Exploring a minibinder against a bacterial PPM-type phosphatase domain-containing protein

Target sequence: MTERLKVDIAVEADLFILEYRLKKFLKKINLDIPSTLLVAKELATNILKYGKKGFIEVELTEDGLRIVAEDIGKIVGDSSEDKLSGGLGIGLEVVKKSSNELEIERKPGGGTRVKATFKPSKQKGKNFILQVGTASKPHYLEEESGDVCLWKKMGEKYMLFVADVLGHGRRAHEVAKLIEFYVKNSAEEKIEKIYADLQGLLRDTRGCAAFVALVSESMIEYINVGNIKAWLVDAWSARRIMGVGGVVGRMQASPKIFREPVSLIYSTLVVCTDGIKNQFIPTPDIVWIRTLSARDAALKIVTEFSIKEDDATALVAKGE

Starting binder: SDLEIMLTAVRLFARNGPSRSFLEGMLRQAREEIAETDDSPRGRRTRRLATQIIRLALRILRR

The site is mostly helical. The target's Leu178, Phe181, Tyr182 and Leu201 offer nonpolar surface, accompanied by Lys177, Asn185, Asp197, Gly200 and Arg203, with Ser186, Asp204 and Thr205 in loops. The binder meets it with its first two helices and the loop between them. The binder has 63 residues, so any higher number belongs to the target.

All structures and binding effects described here come from computational prediction, not from experiment. Each variant is compared with the parent sequence, the best design up to that point.

Variant 1 makes the replacement A9G in the binder's first helix, where Ala9 grazes the target's Leu178 and Leu201. What does removing its methyl group do?

Result: A9G is predicted to impair binding, and the binder cannot be placed reliably. Glycine probably weakens the helix as well as giving up a small nonpolar contact. The parent stays.

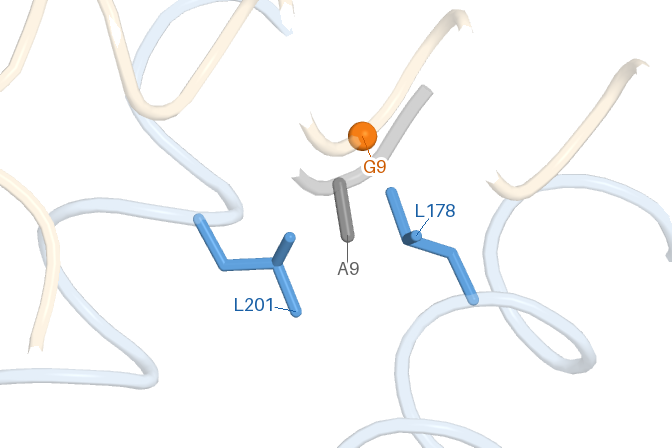
A9G beside the target's Leu178 and Leu201, with the old side chain gray, the new one orange and target residues blue. Here and below, any dashes link polar atoms that lie close in one sampled model; the text follows the consensus of the predictions, so the two can differ.

Variant 2 carries S19A. Ser19, in the loop, hydrogen-bonds to the target's Asp197. How does alanine compare?

Result: Predicted binding is essentially unchanged, and the parent is kept. Alanine still rests against Asp197, which suggests that the hydrogen bond adds little.

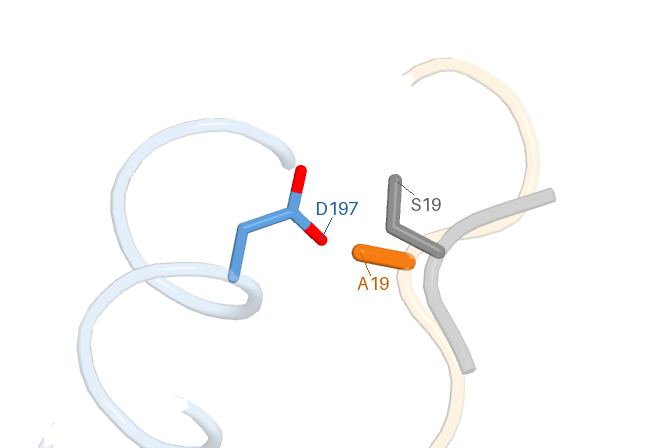
S19A next to the target's Asp197.

Variant 3 carries F22N. Phe22, in the second helix, lies against the target's Phe181 and Tyr182. What happens with a small amide there?

Result: The replacement is predicted to impair binding severely, leaving no dependable model of the complex. Polar asparagine probably cannot cover these aromatic rings as phenylalanine does. Phe22 stays.

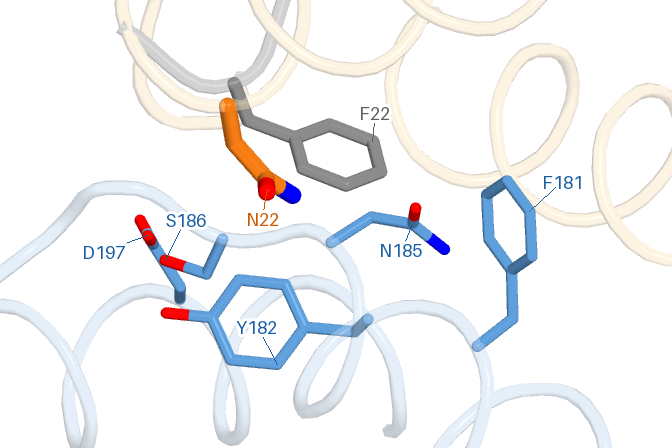
F22N with the target's Phe181, Tyr182, Asn185, Ser186 and Asp197.

Variant 4 carries R15D. Arg15, in the first helix, forms a salt bridge with the target's Asp204. What follows from reversing its charge?

Result: The reversal is predicted to impair binding and is dropped. The binder's position becomes uncertain, plausibly because repulsion from Asp204 replaces attraction.

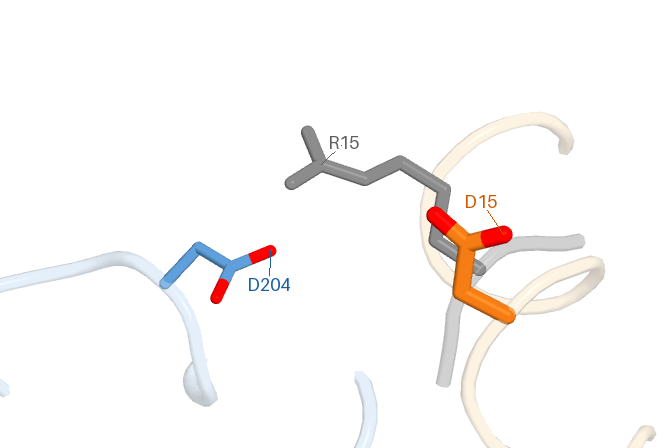
R15D and the target's Asp204.

Variant 5 carries F13H. Phe13, in the first helix, touches the target's Tyr182, Asp197 and Leu201. How does a different ring fare?

Result: Histidine is predicted to impair binding greatly, with no trustworthy placement. Its smaller, more polar ring probably suits Tyr182 and Leu201 poorly. Phe13 stays.

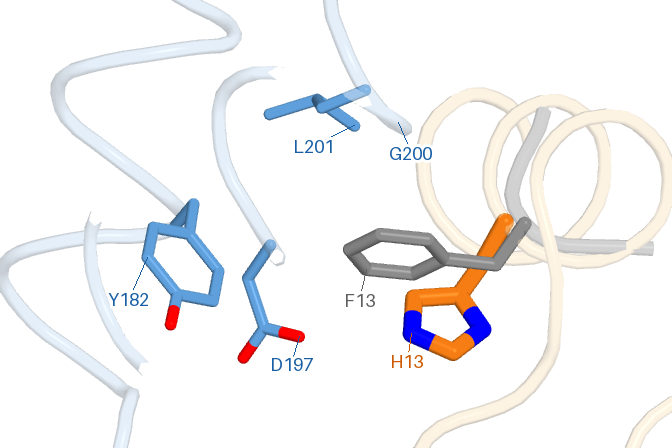
F13H laid onto the parent's pose, with the target's Tyr182, Asp197, Gly200 and Leu201.

Variant 6 carries L12R. Leu12, in the first helix, rests on the target's Leu201. What does a long, charged side chain do here?

Result: L12R is predicted to improve binding greatly and becomes the parent sequence. Arg12 keeps the Leu201 contact and hydrogen-bonds to the backbone of Arg203, while the binder's Gln29 gains a hydrogen bond to Asn185. Arginine's hydrocarbon stem seemingly does leucine's job while its tip reaches polar partners.

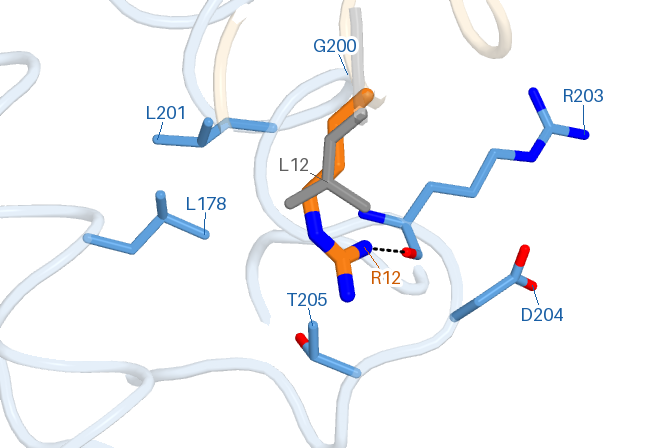
L12R among the target's Leu178, Leu201, Arg203 and Asp204.

Variant 7 combines R12Y, N16A and M26Q. Arg12 touches Leu201 and bonds to the Arg203 backbone. Asn16, also in the first helix, contacts Gly200 and Arg203, hydrogen-bonding to the Gly200 backbone. Met26, in the second helix, lies against Phe181 and Asn185. What is the joint effect?

Result: Together they are predicted to impair binding severely, and no reliable complex emerges. Lost hydrogen bonds or added polarity beside Phe181 could be responsible, but the effects cannot be separated. None is kept.

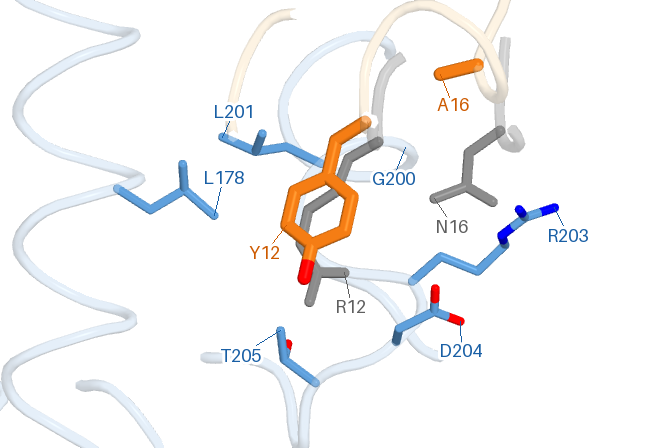
R12Y and N16A near the target's Gly200, Leu201, Arg203 and Asp204.

Variant 8 combines F22T, Q29L and R45E. Phe22 now touches Phe181, Tyr182, Asn185 and Ser186, and Gln29, in the same helix, bonds to Asn185. Arg45, in the third helix, has no lasting target contact. How does this set compare?

Result: It is predicted to impair binding sharply, with the binder's placement unresolved. Losing Phe22 is a plausible cause, given variant 3, though the other replacements may contribute. The parent stands.

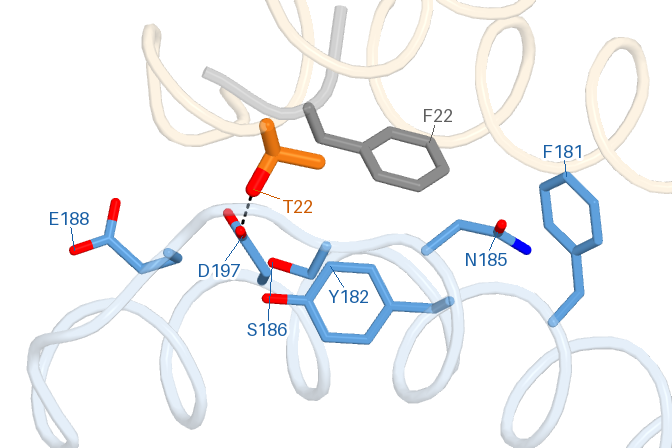
F22T with the target's Phe181, Tyr182, Asn185 and Ser186.

Variant 9 makes S19A in the parent containing Arg12, where Ser19 still hydrogen-bonds to Asp197. What does alanine do in this setting?

Result: This time it is predicted to improve binding, and it is carried forward. Ala19 sits against Asp197 just as in variant 2, so the contacts do not explain the difference. A replacement's value can evidently depend on the surrounding sequence.

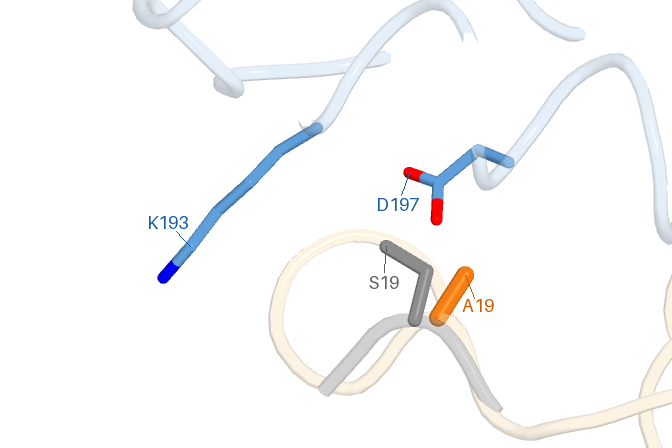
S19A near the target's Lys193 and Asp197.

Variant 10 combines T8E, A9V and L23V. In the first helix, Thr8 touches Leu178, and Ala9 brushes Leu178 and Leu201. Leu23, in the second helix, makes no consistent target contact. What do the three do together?

Result: The combination is predicted to improve binding and becomes the parent. Glu8 keeps the Leu178 contact, Val9 settles against both leucines, and Val23 stays off the interface. Arg12 gains contact with Leu178, and its backbone partner changes from Arg203 to Leu201. Asn16 regains a starting hydrogen bond to Asp204, while Met26 leaves Asn185. Fuller nonpolar packing at position 9 may help, but no replacement can be credited alone.

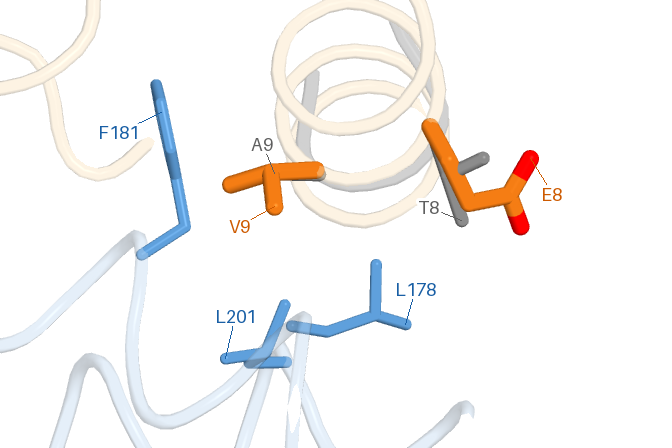
A9V and T8E beside the target's Leu178, Phe181 and Leu201.

Variant 11 combines I5V, R15K and F22L. Ile5, in the first helix, touches Lys177, Leu178 and Phe181. Arg15 pairs with Asp204, and Phe22 spans Phe181, Tyr182, Asn185 and Ser186. How do chemically similar substitutes fare?

Result: They are predicted to impair binding greatly and are discarded. Val5 reaches only Phe181, and Leu22 only Tyr182 and Asn185. Lys15 preserves the salt bridge and Val9 gains Phe181, but Asn16 loses its bond to Asp204. Reduced coverage by the smaller nonpolar side chains is a likely contributor.

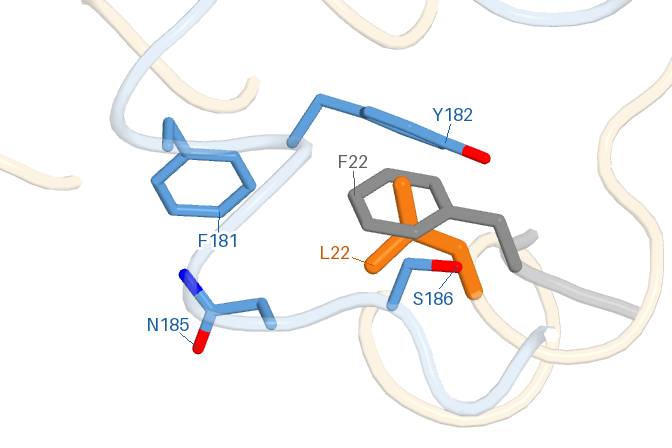
F22L with the target's Phe181, Tyr182, Asn185 and Ser186.

Variant 12 combines D2E, A19S and R45A. Asp2, early in the first helix, grazes Phe181, Ala19 rests on Asp197, and Arg45 has no steady partner on the target. What is the outcome?

Result: This set is predicted to impair binding severely, so the parent remains. Glu2 lies against Phe181, Ser19 hydrogen-bonds to Asp197, and Ala45 stays off the interface. These contacts offer no obvious explanation.

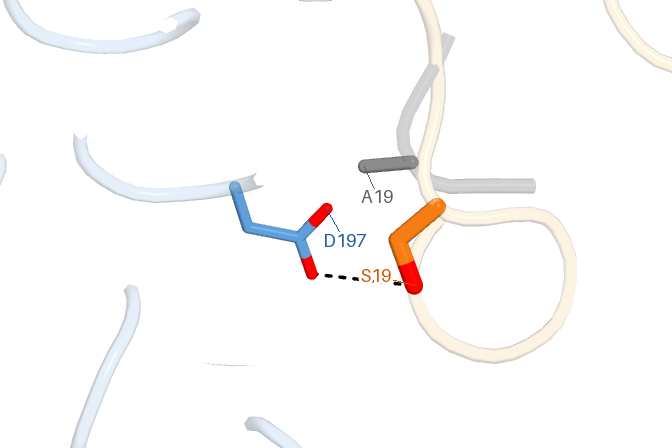
A19S beside the target's Asp197.

Variant 13 makes A19S alone, at the loop position touching Asp197. What does serine do by itself?

Result: It too is predicted to impair binding severely, so it could account for variant 12. Ser19 bonds to Asp197, while Asn16 loses its bond to Asp204. That loss does not occur in variant 12, so it cannot be the whole reason. Serine's hydrogen bond may simply not repay the cost of shedding water in this parent. Ala19 stays.

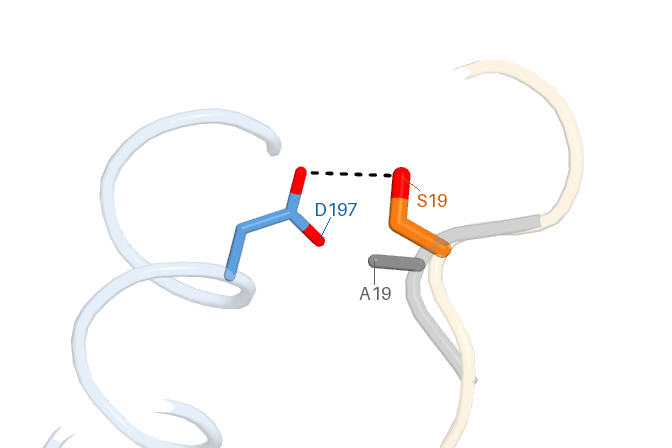
The single replacement A19S and the target's Asp197.

Variant 14 carries P18V. Pro18 sits in the loop without persistent target contact. What does valine change?

Result: P18V is predicted to impair binding and is not kept. Valine makes no lasting contact either, so the effect is presumably indirect, perhaps because proline's rigidity shapes the loop.

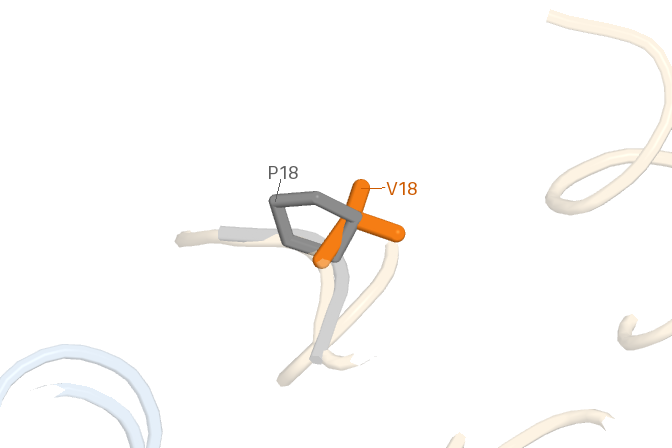
P18V, with no target residue close enough to be drawn.

Variant 15 combines V9T, R12Y and A19E. Val9 and Arg12 both touch Leu178 and Leu201, Arg12 also bonds to the Leu201 backbone, and Ala19 meets Asp197. How does this trio fare?

Result: The trio is predicted to impair binding greatly, with no credible placement, and is dropped. Threonine brings polarity to the leucines, tyrosine lacks arginine's flexible, charged tip, and glutamate may repel Asp197. Any of these could contribute.

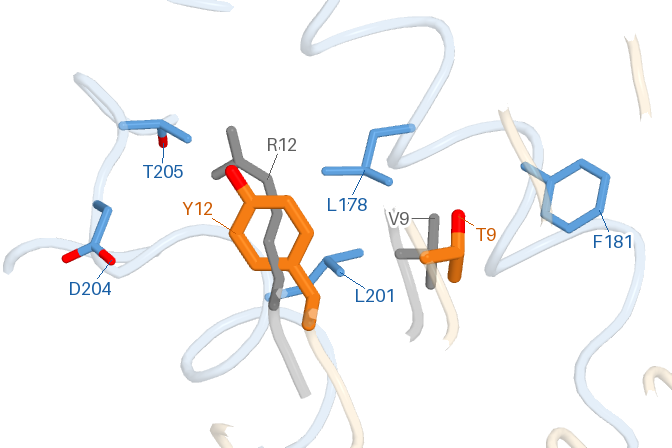
R12Y and V9T near the target's Leu178, Phe181, Leu201 and Asp204.

Variant 16 carries N16R. Asn16 touches Gly200 and Arg203 and hydrogen-bonds to the Gly200 backbone and to Asp204. What does arginine do here?

Result: Arginine is predicted to impair binding, and Asn16 stays. Arg16 retains only the Arg203 contact, and the binder's Arg15 loses its salt bridge with Asp204. The longer side chain probably cannot fit asparagine's close hydrogen-bonding arrangement.

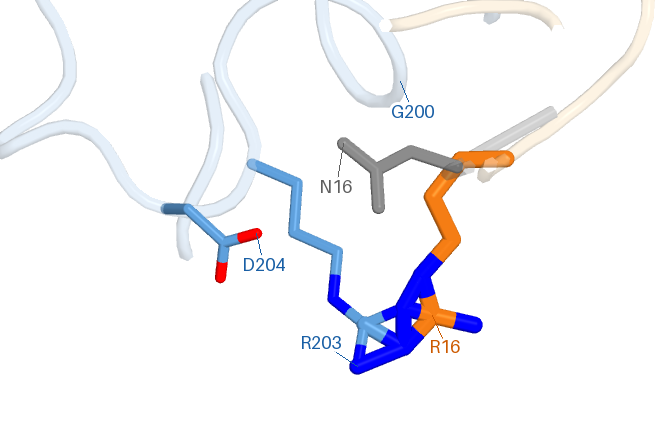
N16R with the target's Gly200, Arg203 and Asp204.

Variant 17 carries N16D, giving the same neighbor of Gly200, Arg203 and Asp204 a negative charge with little change in shape. What follows?

Result: N16D is predicted to impair binding greatly and is rejected. Asp16 forms a salt bridge with Arg203, but loses both hydrogen bonds and sits near the like-charged Asp204. The site apparently favors a compact hydrogen-bond donor.

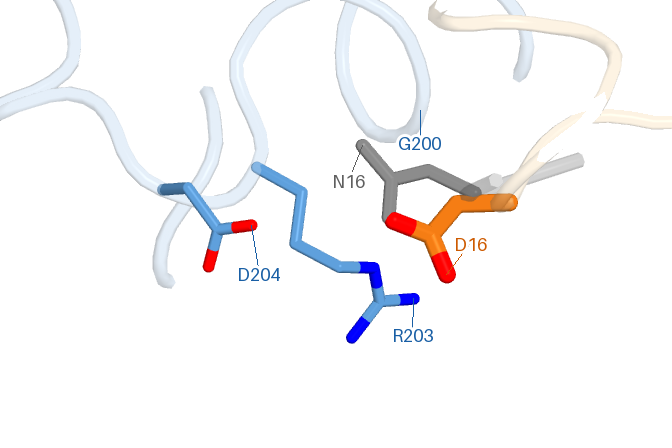
N16D with the target's Gly200, Arg203 and Asp204.

The best design overall is variant 10, which carries T8E, A9V, L12R, S19A and L23V. It has a confidently modelled interface and is predicted to bind far better than the starting design.

Final binder: SDLEIMLEVVRRFARNGPARSFVEGMLRQAREEIAETDDSPRGRRTRRLATQIIRLALRILRR

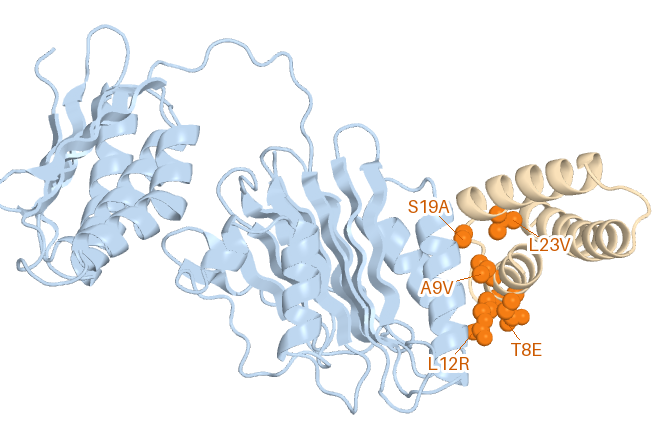
The final complex, with the target pale blue, the binder pale orange and the side chains that differ from the start shown as orange spheres.

The predictions favor a binder that covers the target's Leu178, Phe181, Tyr182 and Leu201 with nonpolar side chains. Phe13 and Phe22 are central, supported by Ile5, Met6, Val9 and Met26, whose individual contributions are less certain. At the polar edge, they favor Arg12 lying across the leucines and bonding to the target backbone, a positive charge at position 15 for Asp204, and neutral Asn16 bonding to Gly200 and Asp204. In the loop, they favor Pro18 and, once Arg12 is present, alanine at position 19.

The predictions argue against smaller or polar substitutes for the two phenylalanines, glycine at position 9, a negative charge near Asp204, and arginine at position 16. A new hydrogen bond or salt bridge is not enough by itself to improve predicted binding, as Ser19 and Asp16 show.